# Side-chain chemistry at a nanobody interface with a GST N-terminal domain-containing protein

A surface that mixes acidic and basic side chains with nonpolar groups and exposed backbone poses a chemical problem: a binder must cover the greasy patches while replacing the water it strips from polar atoms. The target here, a GST N-terminal domain-containing protein from Bdellovibrionota, presents such a surface across its helices and loops.

Target sequence: MRLQKLTETNILSVNKMSTLYHYVHCPYCIRVRMTLAFLDENYRDQVLQYDDESTPLKLTGVKMLPIWQDKSGKAMNESLDIIKHLDKDNRIPALKQADNEELENWLSKLGSNVHNLAMPYWVWTPEFKESSRNYFEAKKSKKRGPFKELAKNRNHFEEQIIKDLKYFESNLTPWYKSEEFTLADIMVAAHLWGLFVVPEFRFSDKMHSYLMAVKSKTKFDYHAPFWAN

Starting nanobody (VHH) sequence: EVQLLESGGGEVQPGGSLRLSCAASGFTVSDEIVSWYRQAPGKQREWVSTIGPRGDTAYAESVKGRFTISRDNAKNTLYLQMSSLRAEDTAVYYCAKQDDDGDGGSSSLLFYWGQGTLVTVKP

Predicted structure:
């Protein structure tokens, strides 16, 4: 009797759960996934195909993820706004404003190189259907050029990423510019997890240790949800 | 270069109808995600409706059933048919094109905007 009622209650709780709509490799989606793992929040995990225009448009009118939909059905986008909404008890400190602006500029440069290196490989992870792969490549190639050419030039993007990461490493104390874990560590790590898909790419020992510390701190597992189908 | 030019605004009585047009150049409307937004005096710009390349449409709850988004591919023009207009619909209406190259983390960096057209529904 009690177990049957708990089962029914759990079903009702699942039906009232908040939902995260996301792309698996998107750094801005990963920021929210890492935050949810750190906060130990329950939610429905909804991976979208990149060629699904209908779902994001119906929710927010913009084809952009992440989207957080609360229990009432209200939807919001913008990764940092979602994080602020989720972190009601302010468990995730922020850096000072000037350091945060510097970080965002640096992430823009880092992110461009990471995307050029990784996107040719990202489209082959299991969540991509053929139509979604074709859609993704067509859209990203407009500015980045053909994925085949990006892959031929991978050494260039690797060299730029390694240079950017040497700068980042020099600012670890042991977190980025802080003795404590902050939002900055979520933002940086979110741009780096997708590099684990790139064949034979290796982080330095220091960067790898940093990412493992972030994983341990947040209890975030980048790989597990891809393969659990 | 992307350009969007709205027209068809004007003054109307409650319960009336208007059709807004957005003439586009520099891109093909049927290939893109295109939208209507509106901004009432002293308020933030709010989403009204969107149509995607595959013909999927979406509407804000406040306009659902009263407004219809459409396009004319031969004229490269986006439309908003508004009916059952209310005083709350008074706003400047903007058409917008989403830039979907996907590199930005902010929706404000993904749009091209027109200059807007004023719709006034008399109280």
């Amino acid at each position: 009797m009690r177990l049957q009622k708990l089962t029914e209650t759990n079903i009702l709780s699942v039906n009232k759960m908040s939902t995260l709509y996301h792309y698996v490799h998107c750094p801005y989606c990963i920021r929210v996934r890492m935050t949810l793992a750190f906060l130990d929040e329950n939610y429905r995990d909804q991976v979208l195909q990149y060629d699904d225009e209908s779902t994001p448009l119906k929710l927010t009118g913009v084809k952009m993820l992440p989207i957080w939909q609360d229990k009432s059905g209200k939807a919001m986008n913008e990764s940092l706004d979602i994080i602020k909404h989720l972190d009601k008890d302010n468990r995730i400190p922020a850096l000072k404003q000037a350091d945060n602006e510097e970080l965002e500029n640096w992430l823009s440069k880092l992110g461009s190189n990471v995307h050029n290196l990784a996107m040719p490989y990202w489209v082959w992870t299991p969540e991509f259907k053929e139509s979604s792969r074709n859609y993704f490549e067509a859209k990203k190639s407009k500015k980045r050029g053909p994925f085949k050419e990006l892959a031929k030039n991978r050494n260039h993007f690797e060299e730029q990423i390694i240079k950017d990461l040497k700068y980042f490493e020099s600012n670890l104390t042991p977190w980025y510019k802080s003795e404590e874990f902050t939002l900055a560590d979520i933002m940086v790590a979110a741009h780096l997890w997708g590099l684990f898909v790139v064949p034979e790419f290796r982080f330095s020992d220091k960067m790898h240790s940093y990412l493992m510390a972030v994983k341990s701190k947040t209890k975030f597992d980048y790989h597990a949800p891809f393969w659990a189908n | 270069e992307v350009q969007l030019l709205e027209s068809g605004g004007g003054e109307v009585q409650p319960g009336g109808s208007l059709r807004l047009s957005c003439a586009a150049s520099g891109f093909t409307v049927s290939d893109e995600i295109v939208s209507w937004y509106r901004q009432a005096p002293g308020k933030q710009r709010e989403w009204v409706s969107t149509i995607g390349p595959r013909g999927d449409t979406a509407y804000a709850e406040s306009v659902k059933g009263r407004f219809t988004i459409s396009r004319d591919n031969a004229k490269n023009t986006l439309y908003l048919q508004m009916s059952s207009l209310r005083a709350e619909d008074t706003a400047v209406y903007y058409c917008a094109k989403q830039d979907d190259d996907g590199d930005g983390g902010s929706s404000s960096l993904l749009f091209y905007w027109g200059q807007g057209t004023l719709v006034t529904v008399k109280p």

Every structure and binding outcome described here is computed rather than measured. Residues are numbered sequentially along each chain, not by an antibody scheme. All edits are to the binder, and each mutant is compared with the baseline, the best design so far.

## 1. Ile33Phe

The predicted effect of Ile33Phe on binding is an improvement. In CDR1, isoleucine meets only target Lys63, whereas phenylalanine also reaches target Glu53 and Leu57. Binder Arg54 gains contact with that glutamate too. The broad ring probably covers nonpolar surface that isoleucine cannot span. The edit is carried forward.

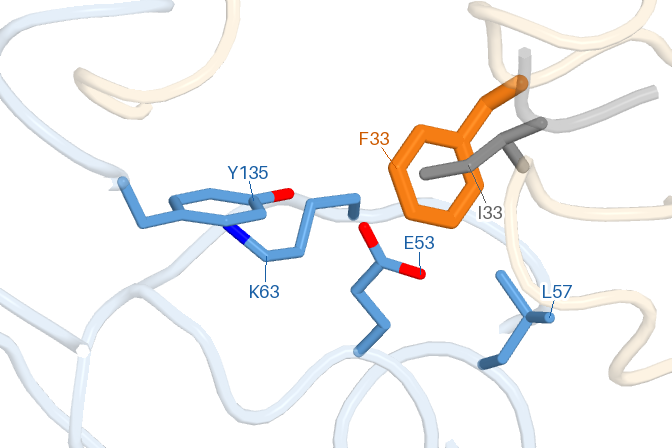
Ile33Phe, with the old side chain gray, the new one orange, and target Glu53, Leu57, Lys63 and Tyr135 blue. Only one of the repeated predictions is pictured each time, with dashes for its possible hydrogen bonds; some don't hold up in repeat predictions, and the text doesn't count them.

## 2. Phe33Leu and Asp103Asn

Introduced into the baseline, Phe33Leu and Asp103Asn produce a large loss in predicted binding. Leucine gives up target Leu57, and binder Thr50 loses its hydrogen bond to the backbone of target Gly61, although salt bridges form elsewhere. Position 103, in CDR3, only grazes the target before and after. Poorer packing is a plausible cause, but neither edit is isolated. Both are dropped.

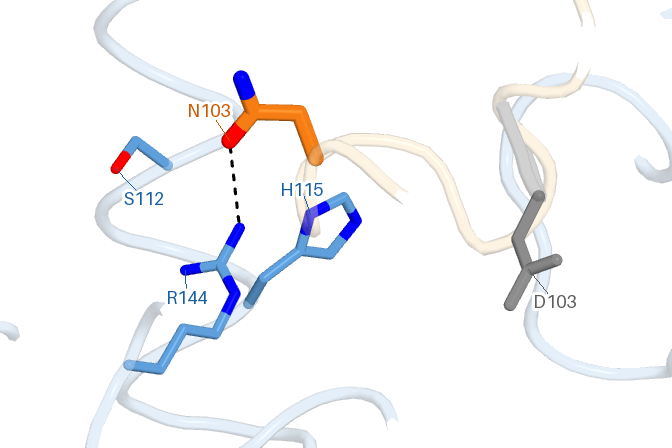
Asp103Asn near target Ser112, His115 and Arg144, with the old binder overlaid on the new pose.

## 3. Asp103His and Leu109Lys

With Asp103His and Leu109Lys, both in CDR3, predicted binding stays about level. Histidine rests against target His115, and its backbone hydrogen-bonds to target Tyr28. Lysine abandons the leucine's contact with target Met64, which binder Leu110 takes up. Gains and losses may cancel, and the baseline stands.

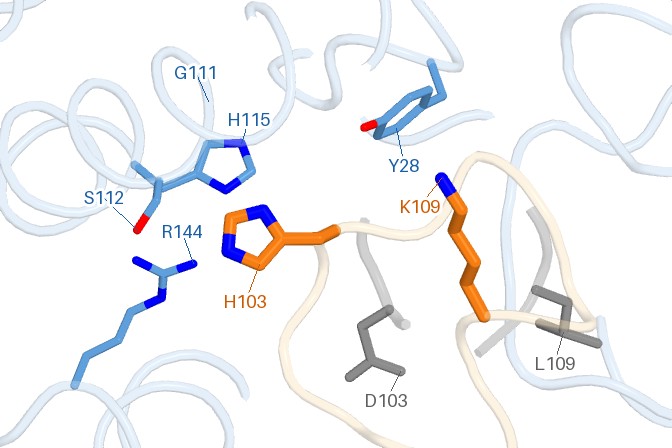
Asp103His and Leu109Lys with target Tyr28, His115 and Arg144, the old binder overlaid on the new pose.

## 4. Gly104Ser and Leu109Val

Judged against the baseline, the mutant with Gly104Ser and Leu109Val has a firmer predicted hold. Glycine only skims the target, while serine makes a backbone hydrogen bond to target Tyr28, perhaps because it restrains the flexible CDR3. Valine preserves the nonpolar contact with target Met64. Both edits are kept, their separate contributions unknown.

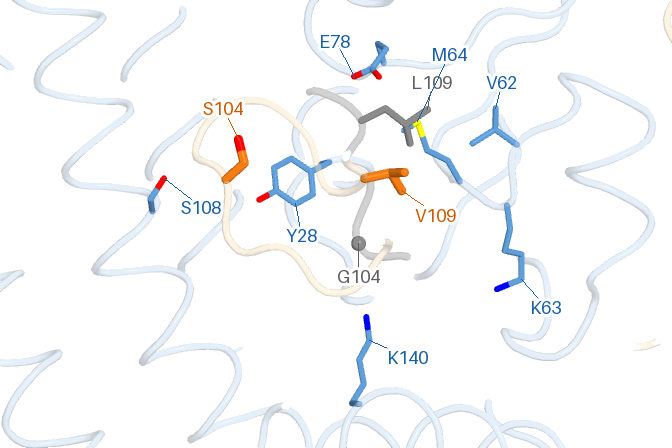
Gly104Ser and Leu109Val with target residues including Tyr28, Val62 and Met64.

## 5. Phe33Ile

The effect of the reversion Phe33Ile is a reduction in computed binding. Contacts with target Glu53 and Leu57 disappear, leaving only Lys63, and a new contact between binder Asp56 and target Ser54 does not compensate. This supports the inference that the ring's reach matters. Phenylalanine stays.

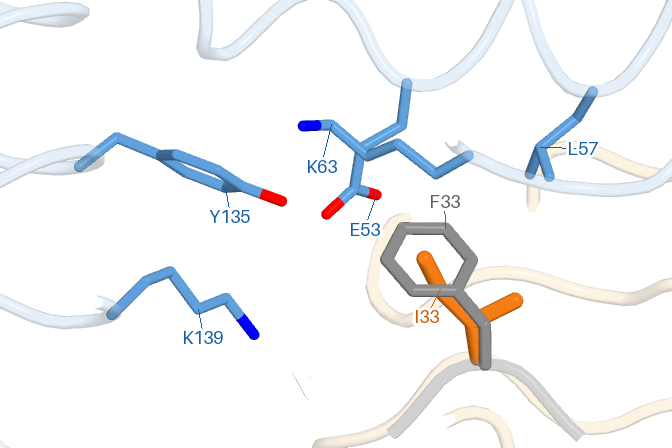
Phe33Ile beside target Glu53, Leu57 and Lys63.

## 6. Pro53His and Asp56Gln

Introduced together into CDR2, Pro53His and Asp56Gln produce a large loss in modelled binding. Proline lies against target Glu53; histidine hydrogen-bonds to it and touches target Tyr135. Glutamine removes a negative charge near that glutamate and bonds to the backbone of target Ser54. These seemingly favorable contacts do not explain the loss, though proline's rigidity may matter. The baseline is unchanged.

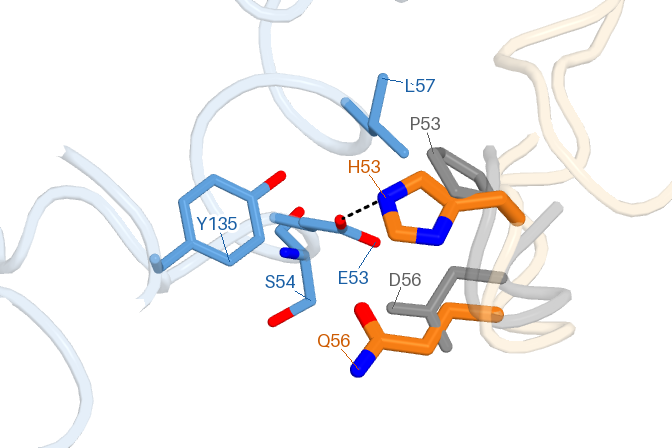
Pro53His and Asp56Gln with target Glu53, Ser54, Leu57 and Tyr135.

## 7. Ala58Gly and Gly102Ser

With Ala58Gly and Gly102Ser, predicted binding goes up. Removing the CDR2 methyl group reduces contact with target Leu57. In CDR3, where glycine has no steady partner, serine hydrogen-bonds to target Arg144 and, through its backbone, to target Tyr28. Binder Thr50 and Gln98 also gain contacts with target Gly61. The new hydrogen bonds may outweigh the lost packing, but credit belongs to the pair, and both enter the baseline.

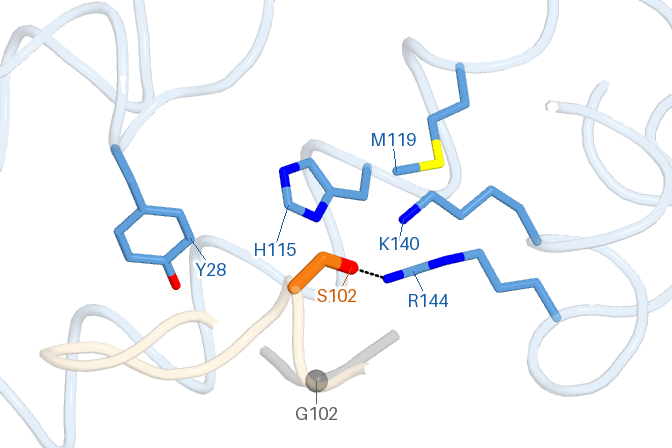
Gly102Ser among target Tyr28, His115, Met119, Lys140 and Arg144.

## 8. Arg54His

The Arg54His mutant's predicted hold is neither firmer nor looser than the baseline's. In CDR2, arginine bonds to the backbone of target Asp51 and lies along target Glu53 and Tyr135. Histidine engages only the glutamate, by packing and hydrogen bonding, apparently an even trade. Arginine is retained.

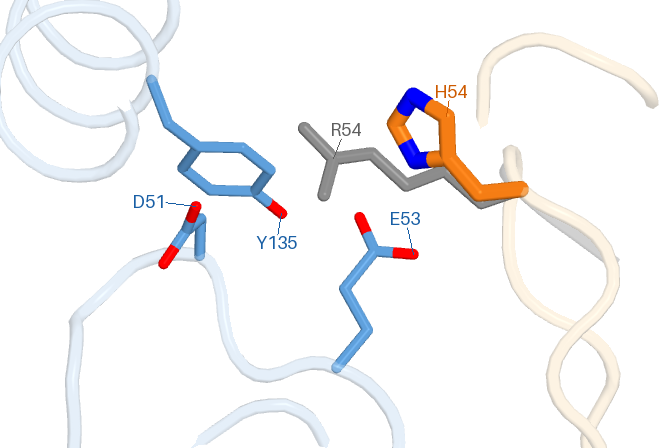
Arg54His beside target Asp51, Glu53 and Tyr135.

## 9. Arg54Lys and Asp100Thr

The computed effect of Arg54Lys with Asp100Thr on binding is neutral. Lysine keeps the contacts with target Asp51 and Glu53 but not Tyr135. In CDR3, threonine touches target Lys63 in place of Lys139 and forfeits the salt bridge to target Lys140. Binder Asp101 now pairs with target Lys140 and Arg144, so a neighboring acid may be compensating. Neither edit is adopted.

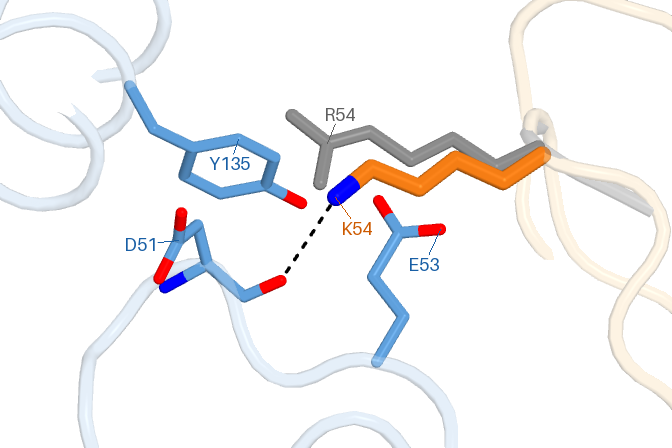
Arg54Lys beside target Asp51, Glu53 and Tyr135.

## 10. Pro53Ala and Gly105Leu

Introduced into the baseline, Pro53Ala and Gly105Leu produce a steep loss in predicted binding. Alanine scarcely reaches target Glu53. In CDR3, leucine meets target Gly111 and His115, and the position's backbone hydrogen bond moves from target Arg31 to Tyr28. The binder shifts, and its Asp103 loses contacts that it makes in this baseline with target Ser108, Ser112 and Lys143. Added bulk or a looser CDR2 could be responsible. Both edits are discarded.

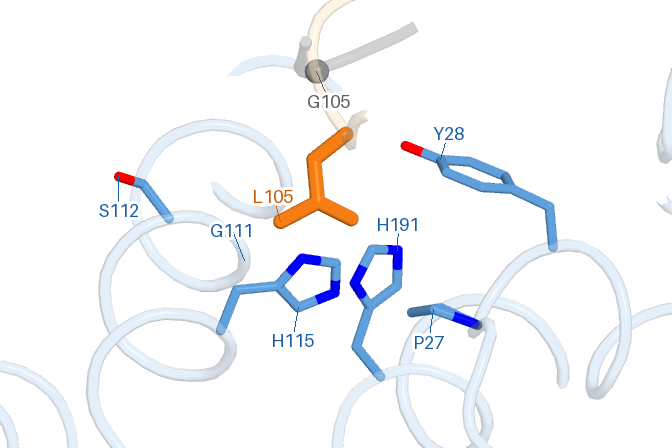
Gly105Leu near target Tyr28, Gly111 and His115, with the old binder overlaid on the new pose.

## 11. Thr50Leu

With Thr50Leu, predicted binding falls sharply. The CDR2 threonine nestles against target Leu57 and Gly61 and hydrogen-bonds to the glycine's backbone. Leucine is larger and lacks a hydroxyl, so it probably suits this spot poorly. The mutant cannot be placed reliably on the target, however, so its contacts are unknown. Threonine stays.

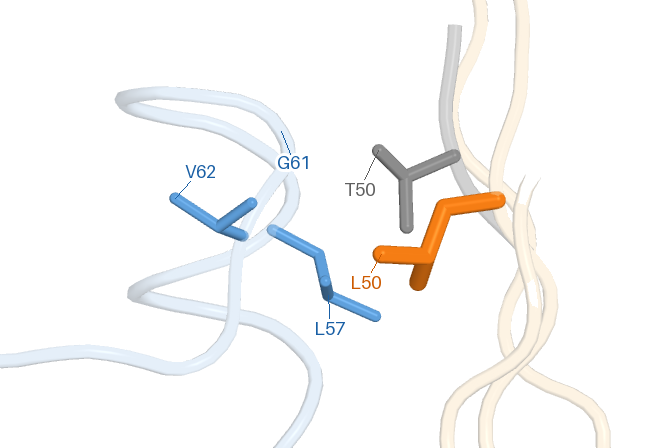
Thr50Leu with target Leu57, Gly61 and Val62.

## 12. Arg54Tyr and Gln98Leu

Against the baseline, the mutant with Arg54Tyr and Gln98Leu has a far looser modelled hold. Tyrosine retains the packing against target Glu53 and Tyr135 but loses the bond to Asp51. In CDR3, leucine still touches target Val62 but cannot make glutamine's hydrogen bonds to the backbone of target Gly61 and Lys63. Binder Asp103 also loses contacts. Since Arg54His sheds the Asp51 bond without evident cost, suspicion falls on Gln98Leu, though it is not isolated. Neither edit is kept.

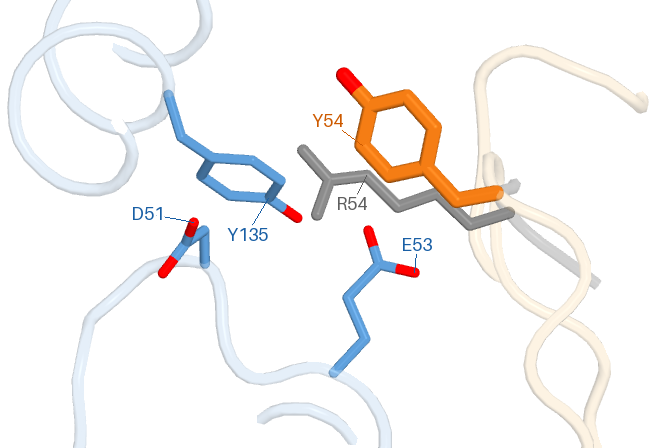
Arg54Tyr beside target Asp51, Glu53 and Tyr135.

## 13. Gln98Met and Asp103Trp

The predicted effect of Gln98Met with Asp103Trp on binding is a reduction. Methionine touches target Val62 and Lys63 without glutamine's hydrogen bonds. Tryptophan exchanges aspartate's salt bridges to target Lys143 and Arg144 for broad contact with a largely aromatic patch, including target Tyr28, Tyr50, Trp122 and Phe136. The binder moves, and its Gly105 loses the bond to target Arg31. The added packing apparently fails to repay the lost polar interactions, and the baseline stands.

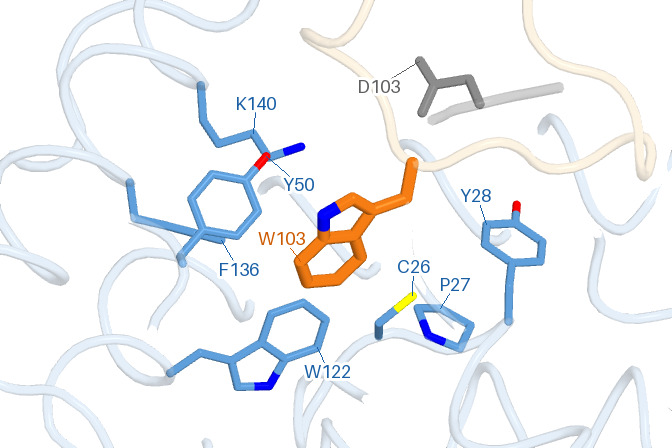
Asp103Trp among target Tyr28, Tyr50, Trp122 and Phe136, with the old binder overlaid on the new pose.

## 14. Pro53Asp and Phe111Arg

Introduced together, Pro53Asp and Phe111Arg produce a large loss in computed binding. Aspartate forms a salt bridge with target Lys139 but puts negative charge beside target Glu53, where proline rests in the baseline. In CDR3, arginine loses the ring's contact with target Val62 and finds no steady partner. The binder repositions, and its Asp103 parts from target Ser108, Ser112 and Lys143. Repulsion and lost nonpolar contact may both contribute. The pair is dropped.

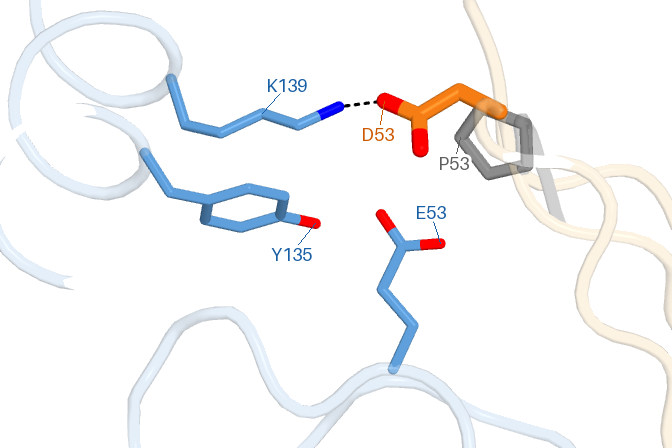
Pro53Asp with target Glu53, Tyr135 and Lys139.

## 15. Asp56Gly and Ser104Arg

With Asp56Gly and Ser104Arg, predicted binding drops steeply. Glycine gives up target Ser54 but replaces the like-charge approach to target Glu53 with a backbone hydrogen bond. Arginine loses serine's backbone bond to target Tyr28. Binder Arg54 gains a salt bridge to target Asp51, while binder Thr50 and Gln98 lose contacts along the target's Gly61–Val62 stretch. The losses seem to dominate, and neither edit is retained.

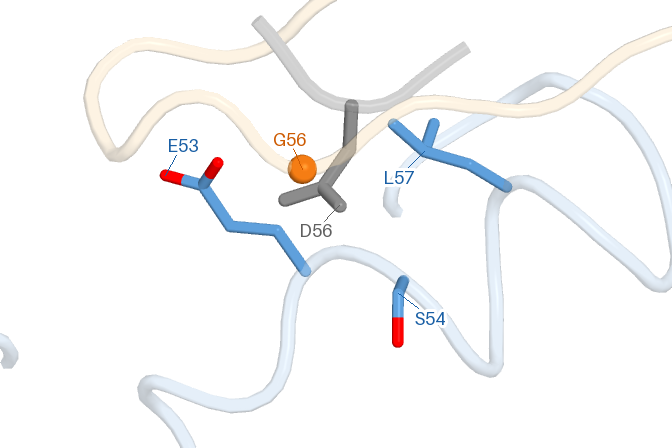
Asp56Gly beside target Glu53, Ser54 and Leu57.

## 16. Gly52His

Judged against the baseline, the Gly52His mutant's predicted hold is far looser. Either residue only brushes target Leu57, yet the binder shifts. Its Thr50 loses packing against target Gly61 and its Arg54 loses the bond to target Asp51, although its Asp101 gains salt bridges. CDR2 may need glycine's small size or backbone freedom here. Glycine stays.

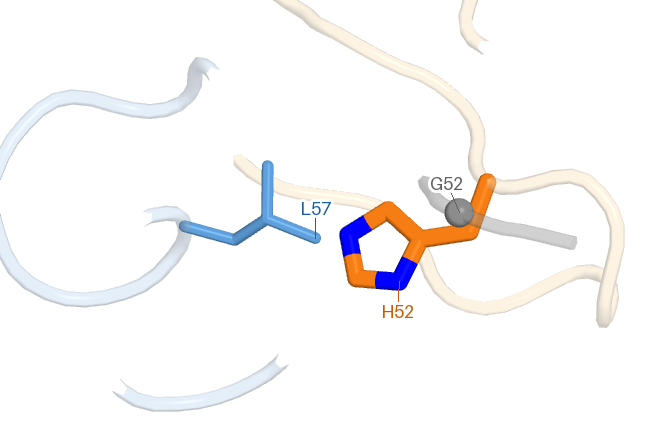
Gly52His beside target Leu57.

## What the target wants from a binder

The best design is mutant 7, which carries Ile33Phe, Ala58Gly, Gly102Ser, Gly104Ser and Leu109Val. Its interface is modelled with confidence, and its predicted binding is far better than that of the starting nanobody.

Final sequence: EVQLLESGGGEVQPGGSLRLSCAASGFTVSDEFVSWYRQAPGKQREWVSTIGPRGDTGYAESVKGRFTISRDNAKNTLYLQMSSLRAEDTAVYYCAKQDDDSDSGSSSVLFYWGQGTLVTVKP

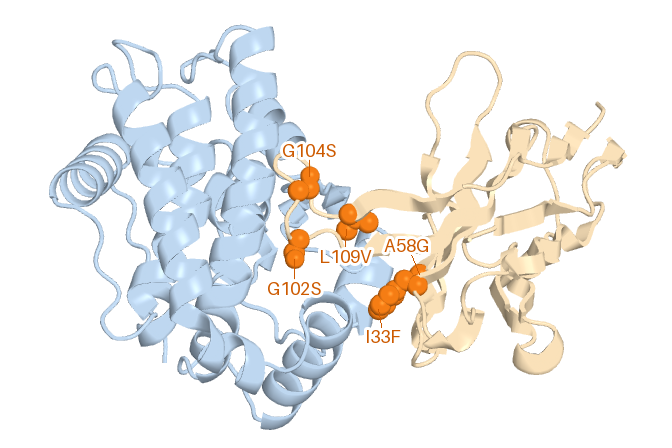
The final complex, with the target pale blue, the binder pale orange and side chains that differ from the start as orange spheres.

Around the target's Glu53–Met64 stretch, the predictions favor an aromatic ring at binder position 33, the clearest individual gain. They also prefer the small, hydroxyl-bearing Thr50 to leucine, and Gly52 to histidine. Paired edits suggest keeping binder Pro53, the backbone-binding amide of Gln98, and nonpolar Val109 and Phe111 over the target's Val62–Met64 patch.

Near target Tyr28, Lys143 and Arg144, the predictions favor a CDR3 of small and polar residues: Ser102, Ser104 and Gly105 for backbone hydrogen bonds, and Asp103 for salt bridges, again on evidence from paired edits. Binder position 54 tolerates histidine, and also lysine alongside Asp100Thr. The predictions generally disfavor bulk that displaces the binder and nonpolar replacements for hydrogen-bonding side chains, even when these bring new contacts.